Student: Which surface of the bacterial Clp protease adapter ClpS does this antibody Fv cover? Here are the sequences.

Target: MSAMNEQDPRHQEGVAVKERPETRKPPMYQVIMHNDDYTPMEFVVGVLQVVFNKSVPVAHEIMLSVHKGGRGMCGVFPHEVAVAKMNKVHKMARANQFPLRCSVEAT

Starting Fv: VH: QVQLQQPGAELVKPGASVKLSCKASGYTSDKIFMNWVKQRPGQGLEWIGNILPADGFINYNERFKSKATLTVDTSSSTAYMQLSSLTSDDSAVYYCARDSPESRGIAYWGQGTLVTVSA VL: EIVMTQAAPSVPVTPGESVSISCRSSKSLLNIFGLTFLYWFLQRPGQSPQLLIYRVSNRDSGVPDRFSGSGSGTAFTLRISRVEAEDVGVYYCLQHLYSSYTFGAGTKLELK

The two are predicted to dock like this:
Amino acid sequence: MSAMNEQDPRHQEGVAVKERPETRKPPMYQVIMHNDDYTPMEFVVGVLQVVFNKSVPVAHEIMLSVHKGGRGMCGVFPHEVAVAKMNKVHKMARANQFPLRCSVEAT
Amino acid sequence: QVQLQQPGAELVKPGASVKLSCKASGYTSDKIFMNWVKQRPGQGLEWIGNILPADGFINYNERFKSKATLTVDTSSSTAYMQLSSLTSDDSAVYYCARDSPESRGIAYWGQGTLVTVSA
Amino acid sequence: EIVMTQAAPSVPVTPGESVSISCRSSKSLLNIFGLTFLYWFLQRPGQSPQLLIYRVSNRDSGVPDRFSGSGSGTAFTLRISRVEAEDVGVYYCLQHLYSSYTFGAGTKLELK
């Protein structure tokens, strides 16, 4: 079952239930990892596996995108989940003395 | 070359607070941790904590969490450590020490500030 | 808390000798990413500590090649070949596994 979406806007949110609008997913956000030239590649791969559940080959591809392209997309999530994953990356990195940074960006 | 400038000495009274400074010059980056280390006369080294200037994230040694407060002023490239409720046990040399990218740990040391807590 | 033990508080040496200084940790310093953050510092009399060896075996820039580091897991060694007078001082090991640093108590290198 898809996550209940939030309607919006100027529409009648929560006042009277009419049917049809279409079911909508919540807005989704991407978590972007940024290159810093200090964080070891092995750590980046480990974070991608632990926080984003990436397989080793996929984590390595994303790590190379970060290293060579300056940024890599780690996953797409609802806003609260994206922020939680970003914060987990930062906490893990800082606990290991690395400045690794992610951001949460609209899709 | 990274240079870390610390005042040479501070004389303080018991129960007071002191705020120690560490000014970085030369190559400086807000993505490099600044560490603080205590050394009592004739004793070994104790790590107090560190701070990442880029986001203000702090790691504390638990033994120092209620004693030390770490801050940075990125506009002046200066790190600070405030020591509170001073006692004679706080009399020591306090170093700031900066990580390097190559070492992924402490590489550059200031000259230290001698704090003397005396009635 | 990881305890770092330097069993010898001092080591007397004659210039030209080779010496080894040991450092042991209370648990393995190999992290889940395959990295070991183990460091050696020299503090000469009246001076700040100076980095010698980072991440077990890498010499810092400008450190003579007579200094070498080795070890893994819980046991680490700093070797100094052909000791010189300027090598006197206190040698500290340091680890930073996870969120805290722990220094060894130091080993003082003294001329006989």
């Amino acid at each position: 079952m898809s996550a209940m979406n939030e309607q919006d806007p100027r529409h009648q949110e929560g006042v009277a239930v009419k049917e049809r609008p279409e079911t909508r997913k919540p807005p989704m956000y991407q978590v972007i990892m940024h290159n810093d030239d200090y964080t070891p590649m092995e750590f980046v791969v480990g974070v991608l596996q632990v926080v984003f559940n990436k397989s080793v080959p996929v984590a390595h591809e994303i790590m190379l995108s970060v290293h060579k392209g300056g940024r890599g997309m780690c996953g797409v999530f609802p806003h609260e989940v994206a922020v939680a994953k970003m914060n987990k990356v930062h906490k893990m990195a800082r606990a290991n003395q690395f400045p690794l940074r992610c951001s949460v960006e609209a899709t | 070359q990274v240079q870390l400038q610390q005042p040479g000495a501070e004389l303080v009274k018991p129960g007071a607070s002191v705020k120690l400074s560490c000014k970085a010059s030369g190559y400086t980056s807000d993505k490099i941790f600044m560490n603080w280390v205590k050394q009592r006369p004739g004793q070994g080294l104790e790590w107090i904590g560190n701070i990442l200037p880029a986001d203000g994230f702090i790691n504390y040694n638990e033994r120092f969490k209620s004693k030390a407060t770490l801050t940075v002023d990125t506009s002046s490239s200066t790190a600070y450590m405030q020591l509170s409720s001073l006692t004679s046990d706080d009399s020591a040399v306090y170093y700031c020490a900066r990580d390097s990218p190559e070492s992924r740990g402490i590489a550059y040391w200031g000259q230290g500030t001698l704090v003397t807590v005396s009635a | 808390e990881i305890v770092m033990t330097q069993a010898a508080p001092s080591v007397p040496v004659t210039p030209g000798e080779s010496v080894s200084i040991s450092c042991r940790s209370s648990k393995s310093l190999l992290n889940i990413f395959g990295l070991t953050f183990l460091y050696w510092f020299l503090q000469r009399p009246g001076q700040s500590p100076q980095l010698l060896i980072y991440r077990v075996s890498n010499r810092d820039s400008g450190v003579p090649d007579r200094f070498s580091g080795s070890g893994s897991g819980t046991a680490f060694t700093l070797r100094i070949s052909r000791v010189e007078a300027e090598d006197v001082g206190v040698y500290y090991c340091l680890q930073h596994l996870y969120s805290s640093y722990t220094f060894g108590a130091g080993t003082k290198l003294e001329l006989k």

Tutor: It covers two neighbouring stretches of ClpS, one from Asp36 to Phe43 and another from Arg94 to Arg101. Numbering runs sequentially along each chain, without an antibody scheme. All structures, and all verdicts on whether binding improves, worsens or holds, are computed rather than measured.

Student: What happens in the first round, with heavy-chain F33Y and R104E?

Tutor: Heavy-chain Phe33 rests against target Arg94, Gln97 and Phe98, and Arg104 against target Pro40. The variant is a far poorer predicted binder, with no reliable placement on ClpS. The added hydroxyl may crowd a snug site, or the charge reversal may be unfavourable.

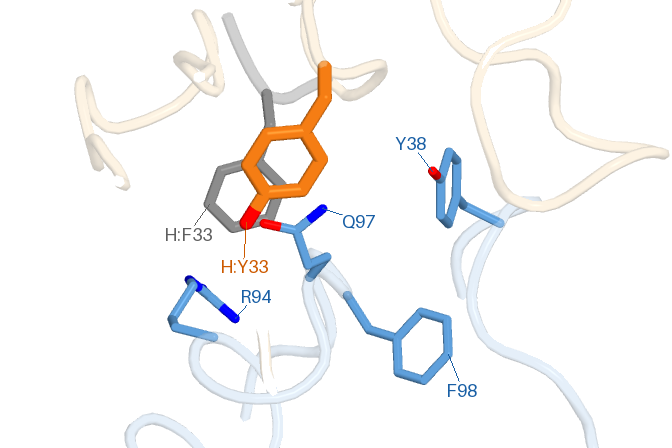
Heavy-chain F33Y beside target Tyr38, Arg94, Gln97 and Phe98, with the old side chain gray, the new one orange and target residues blue. Only one of the repeated predictions is pictured each time, with dashes for its possible hydrogen bonds; only those that persist from model to model count as bonds in the text.

Student: And light-chain H96Q with S99V?

Tutor: Light-chain His96 touches target Gln97, while Ser99 lies against target Ala95, their backbones hydrogen bonded. This pair also gives a much poorer predicted binder, with an uncertain pose. Branched valine might disturb that close approach, but either substitution could be responsible.

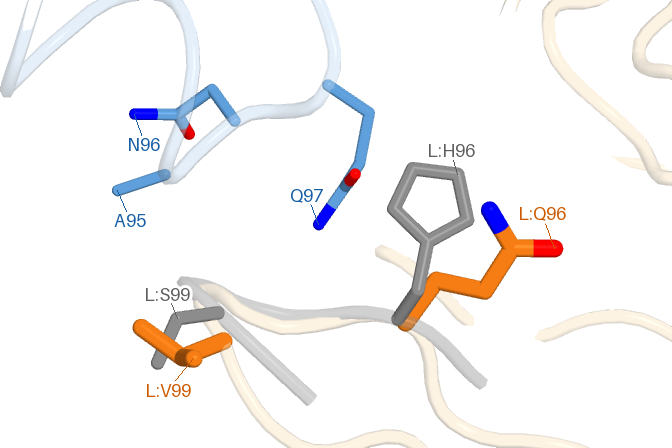
Light-chain H96Q and S99V near target Ala95, Asn96 and Gln97.

Student: What about F33L in both chains?

Tutor: The heavy-chain ring meets target Arg94, Gln97 and Phe98, and the light-chain ring meets target Phe43 and Gly46. Predicted binding is far poorer, and no dependable pose emerges. Leucine may lack the broad, flat surface that one or both sites need.

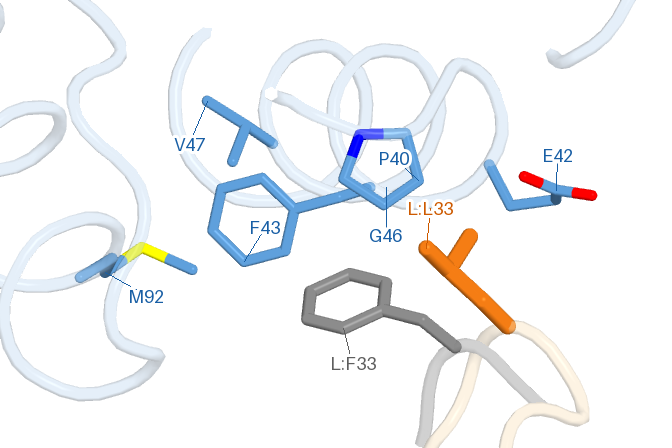
Light-chain F33L, laid onto the earlier pose, near target Pro40, Phe43 and Gly46.

Student: How does light-chain S99F fare alone?

Tutor: Replacing the serine beside target Ala95 makes a far poorer predicted binder, which cannot be placed with confidence. Together with the valine variant, this suggests that the backbone contact leaves room for only a small side chain.

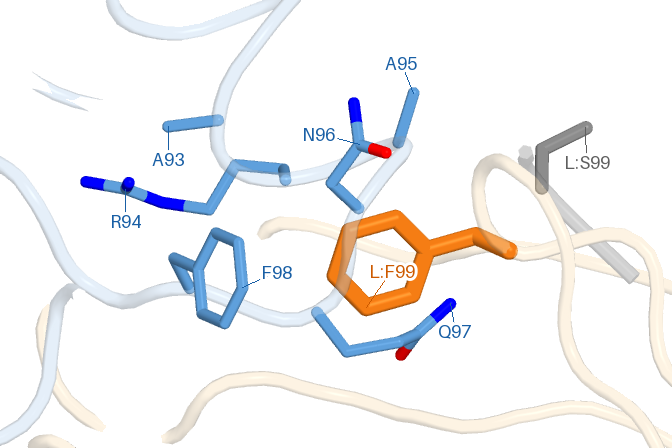
Light-chain S99F, laid onto the earlier pose, beside target Arg94, Ala95 and Asn96.

Student: What comes of heavy-chain N59Q with light-chain L35K?

Tutor: The asparagine hydrogen bonds to the backbone of target Arg94, and the leucine covers target Pro40. The result is a much poorer predicted binder without trustworthy contacts. Glutamine may be too long for that bond, or lysine's charge may suit proline's nonpolar ring badly.

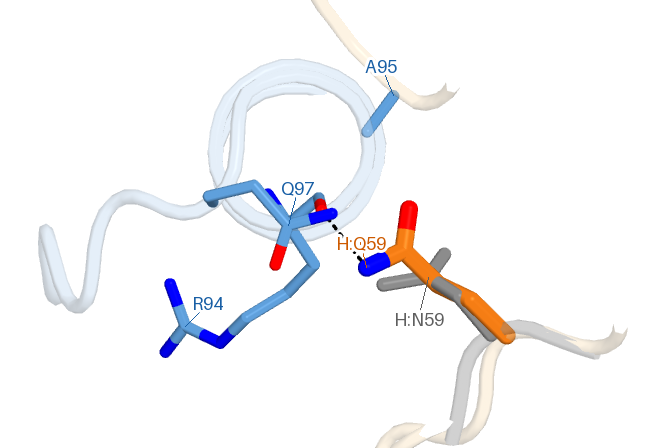
Heavy-chain N59Q near target Arg94, Ala95 and Gln97.

Student: And heavy-chain N50V with F57L?

Tutor: Heavy-chain Asn50 hydrogen bonds to target Gln97, and Phe57 lies along target Arg94. This is a poorer predicted binder, so the starting design remains the current lead. The pose is uncertain, but valine's side chain cannot hydrogen bond and leucine offers arginine no aromatic face, and either loss could matter.

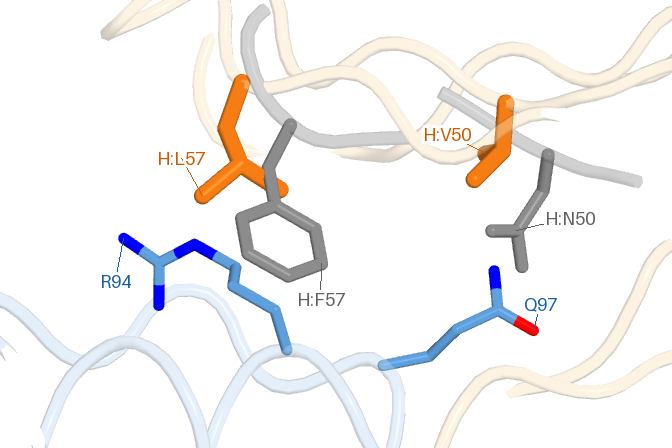
Heavy-chain N50V and F57L beside target Arg94 and Gln97.

Student: What does heavy-chain A54L do?

Tutor: The alanine has no steady contact with ClpS. Leucine makes a better predicted binder, which becomes the current lead. It brushes target Arg94, Pro99 and Arg101, so its longer reach probably adds a little nonpolar contact.

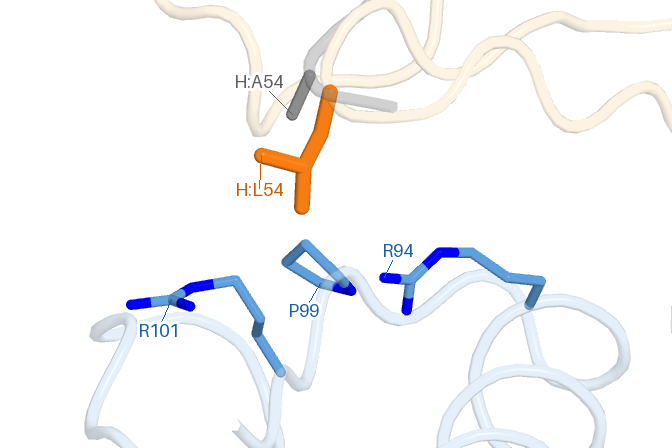
Heavy-chain A54L near target Arg94, Pro99 and Arg101.

Student: How about adding light-chain H96R and Y98G?

Tutor: The histidine touches target Gln97, while the tyrosine only grazes target Ala95 and Asn96. The variant is a better predicted binder, and both substitutions carry forward. Light-chain Arg96 hydrogen bonds to target Tyr38 and the backbones of target Asn96 and Gln97. The backbones of light-chain Gly98 and Ser100 also bond to Gln97, although heavy-chain Phe33 loses target Arg94. The richer polar network probably helps, but neither substitution can take sole credit.

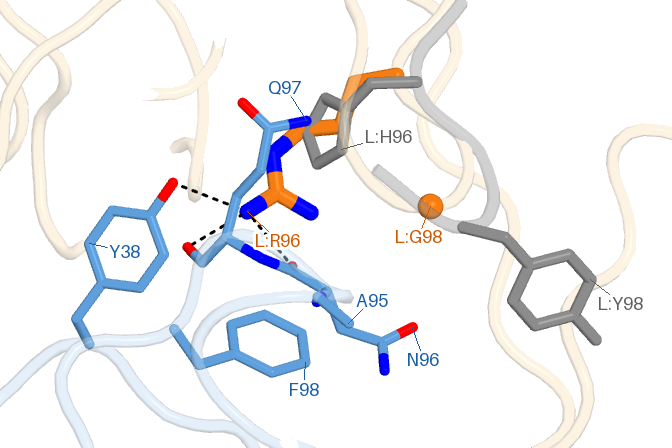
Light-chain H96R and Y98G with target Tyr38, Asn96 and Gln97.

Student: What follows from heavy-chain F57L with light-chain G98T?

Tutor: The phenylalanine contacts target Arg94, and the glycine's backbone bonds to target Gln97. Against the current lead, this is a far poorer predicted binder with no settled pose. F57L now appears in two setbacks, which casts suspicion on it, though branched threonine could also strain the light-chain loop.

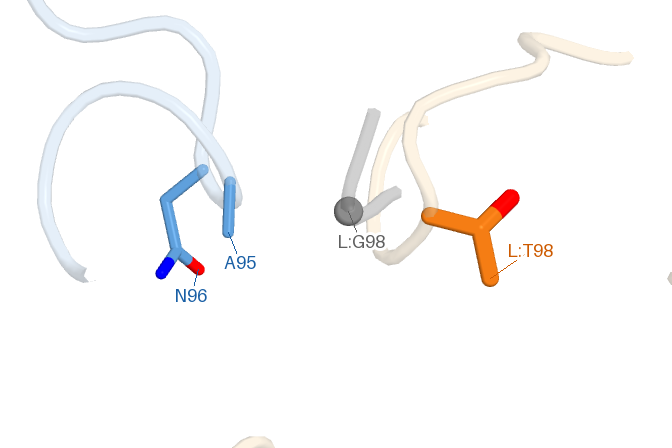
Light-chain G98T near target Ala95 and Asn96.

Student: And light-chain F37W?

Tutor: The phenylalanine sits against target Phe98. Predicted binding is about the same, so the current lead stays. Tryptophan reaches target Pro40 as well as Phe98, but light-chain Ser100 loses its bond to target Gln97, perhaps cancelling the gain.

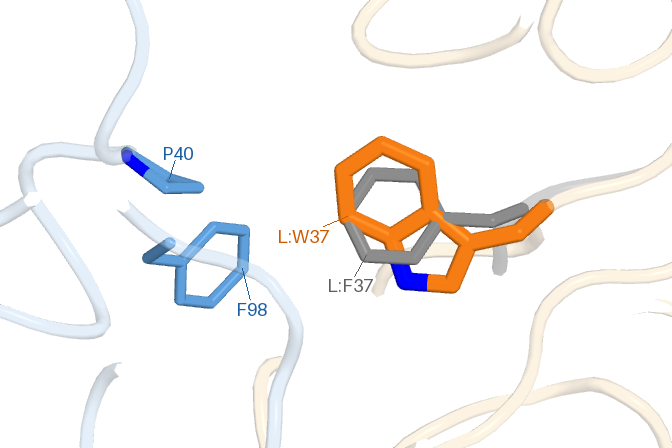
Light-chain F37W beside target Pro40 and Phe98.

Student: What about heavy-chain D99A with light-chain Y101N?

Tutor: In the current lead, the aspartate touches and hydrogen bonds to target Tyr38, while the tyrosine only skims target Gln97. The pair yields a far better predicted binder and takes over as the current lead. Alanine keeps the Tyr38 contact, and asparagine hydrogen bonds to Gln97. Removing a charge that is costly to bury may help, as may the new bond, but this round cannot separate them.

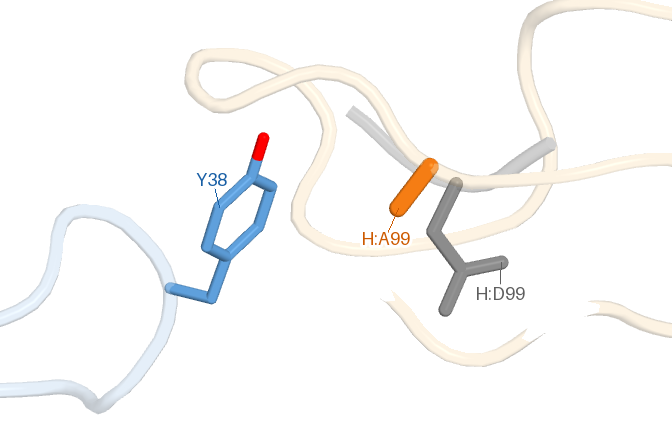
Heavy-chain D99A beside target Tyr38.

Student: How does heavy-chain N50Q compare?

Tutor: The asparagine hydrogen bonds to target Gln97. Its replacement gives a comparable predicted binder and is not kept. Glutamine retains the bond and nestles against Gln97, with some packing gained and lost elsewhere, so an amide of either length seems to serve.

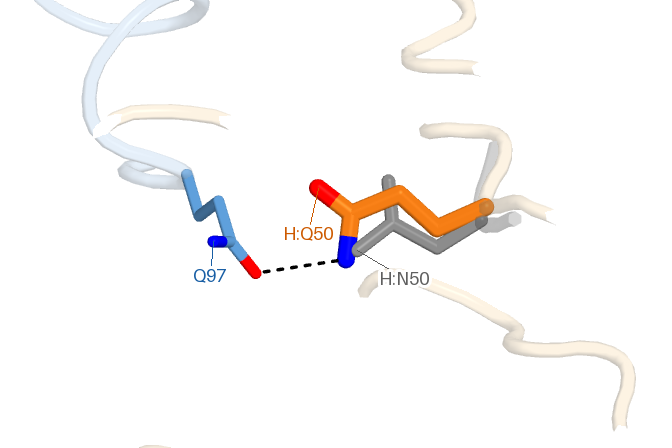
Heavy-chain N50Q beside target Gln97.

Student: What if light-chain R96H restores the histidine?

Tutor: Here arginine bonds to the backbones of target Asn96 and Gln97 and leans on Gln97 and Phe98. Predicted binding hardly changes, and arginine stays. Histidine also bonds to Asn96 and Gln97 and keeps the packing, so arginine's charge appears dispensable in this setting.

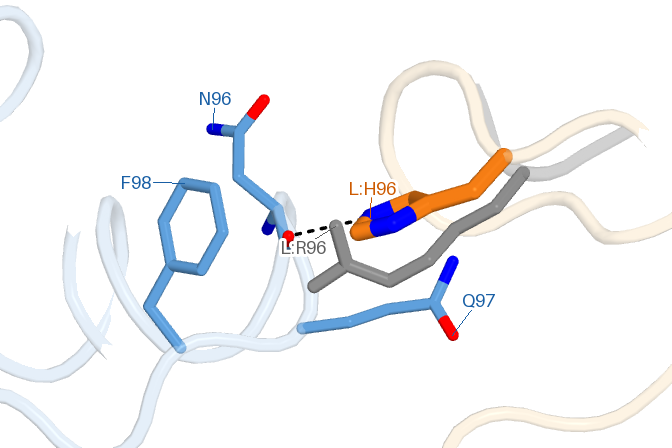
Light-chain R96H with target Asn96, Gln97 and Phe98.

Student: And heavy-chain L54F with light-chain F37L?

Tutor: Heavy-chain Leu54 now rests on target Arg101, and light-chain Phe37 on target Phe98. This round produces a poorer predicted binder. The new phenylalanine still meets Arg101, but the new leucine has no steady contact, and several other contacts lapse. Losing the ring beside Phe98 is a plausible cause, though it is not isolated.

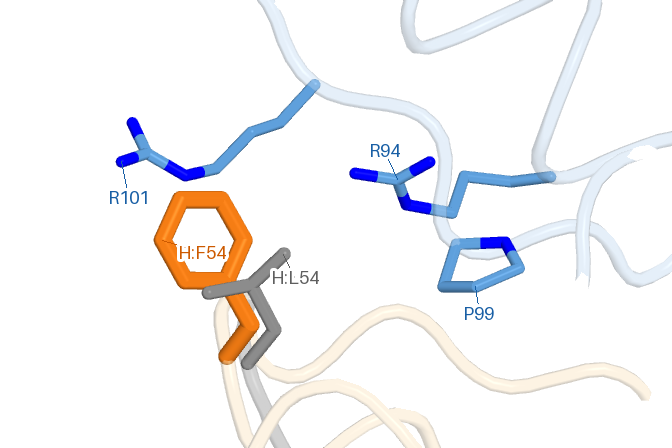
Heavy-chain L54F near target Arg94, Pro99 and Arg101.

Student: What does heavy-chain D55N change?

Tutor: The aspartate forms a salt bridge with target Arg94. With asparagine, the Fv is a far poorer predicted binder. The new residue scarcely reaches Arg94, heavy-chain Asn59 loses its bond to that arginine's backbone, and heavy-chain Leu54 leaves target Arg101. A new bond from heavy-chain Arg104 to the backbone of target Tyr38 does not compensate. Since the two side chains are similar in size, the negative charge probably anchors this region.

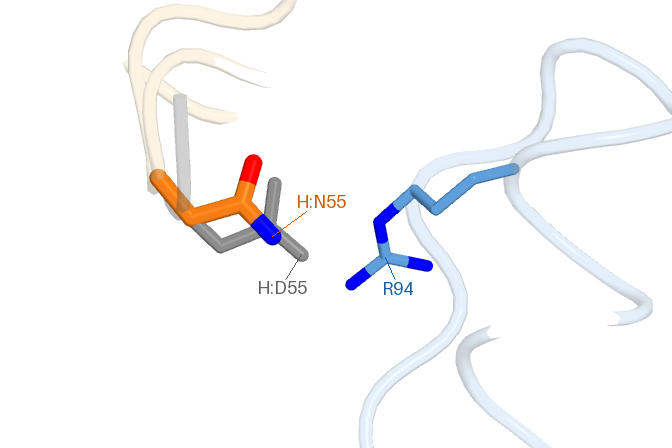
Heavy-chain D55N beside target Arg94.

Student: How about light-chain G98S?

Tutor: Glycine bonds to target Gln97 through its backbone. Serine gives a similar predicted binder and is not adopted. The bond survives, although light-chain Arg96 loses contact with target Phe98. Apparently a small side chain fits here too.

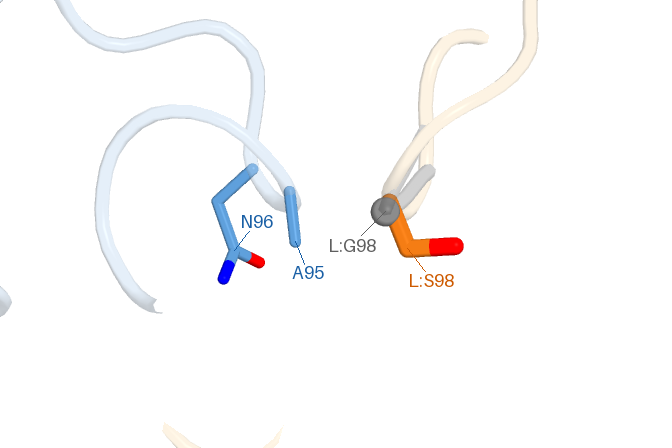
Light-chain G98S near target Ala95 and Asn96.

Student: And heavy-chain F57I with light-chain L35V?

Tutor: The phenylalanine lies along target Arg94, and the leucine spans target Pro40 and Glu42. The outcome is a poorer predicted binder. Isoleucine still contacts Arg94, but valine loses Pro40 and only grazes Glu42. Shorter reach, the missing aromatic ring, or both may be responsible.

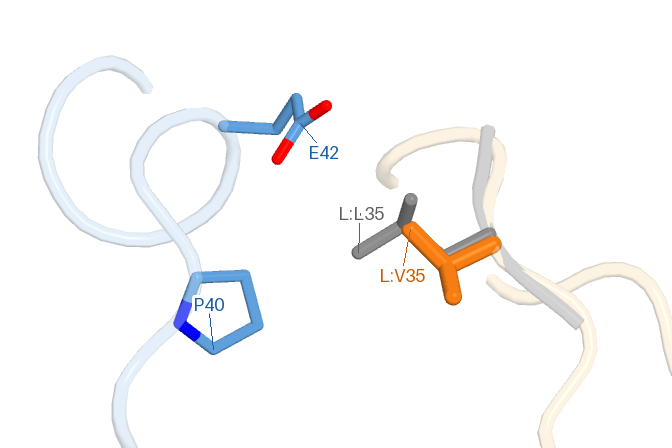
Light-chain L35V beside target Pro40 and Glu42.

Student: Which design is best overall?

Tutor: It carries heavy-chain A54L and D99A with light-chain H96R, Y98G and Y101N, and it is a far better predicted binder than the start, with a confidently modelled interface.

Final Fv: VH: QVQLQQPGAELVKPGASVKLSCKASGYTSDKIFMNWVKQRPGQGLEWIGNILPLDGFINYNERFKSKATLTVDTSSSTAYMQLSSLTSDDSAVYYCARASPESRGIAYWGQGTLVTVSA VL: EIVMTQAAPSVPVTPGESVSISCRSSKSLLNIFGLTFLYWFLQRPGQSPQLLIYRVSNRDSGVPDRFSGSGSGTAFTLRISRVEAEDVGVYYCLQRLGSSNTFGAGTKLELK

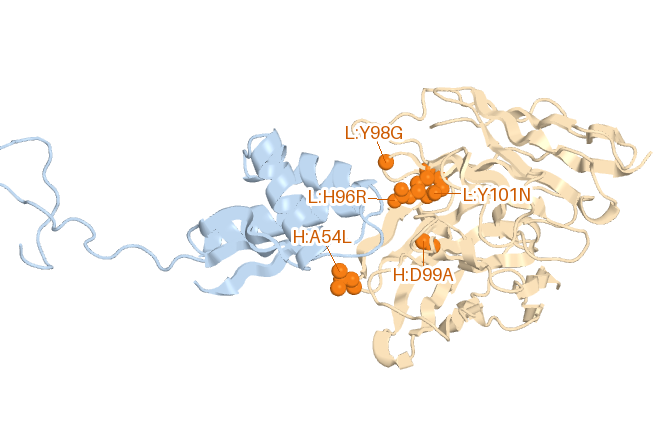
The whole final complex, with the target pale blue, the binder pale orange and side chains that differ from the start as orange spheres.

Student: So what does ClpS want from a binder?

Tutor: The predictions favor surrounding target Gln97 with hydrogen bonding partners: amides at heavy-chain 50 and light-chain 101, arginine or histidine at light-chain 96, and the nearby light-chain backbone. Small residues suit that loop, with glycine or serine at 98 and serine at 99.

At target Arg94, they favor a negative charge at heavy-chain 55, supported by heavy-chain Phe57 and Asn59, with Leu54 reaching target Arg101. The nonpolar surface is best matched by aromatic rings at heavy-chain 33 and light-chain 37 for target Phe98, light-chain Phe33 for target Phe43, light-chain Leu35 for target Pro40, and heavy-chain Ala99 for target Tyr38. Several of these preferences rest on paired substitutions.

The clearest things to avoid are neutralizing heavy-chain Asp55 and putting bulk at light-chain 99. Trading interface phenylalanines for aliphatic residues also looks unwise, since every variant that does so, always alongside another substitution, is a poorer predicted binder.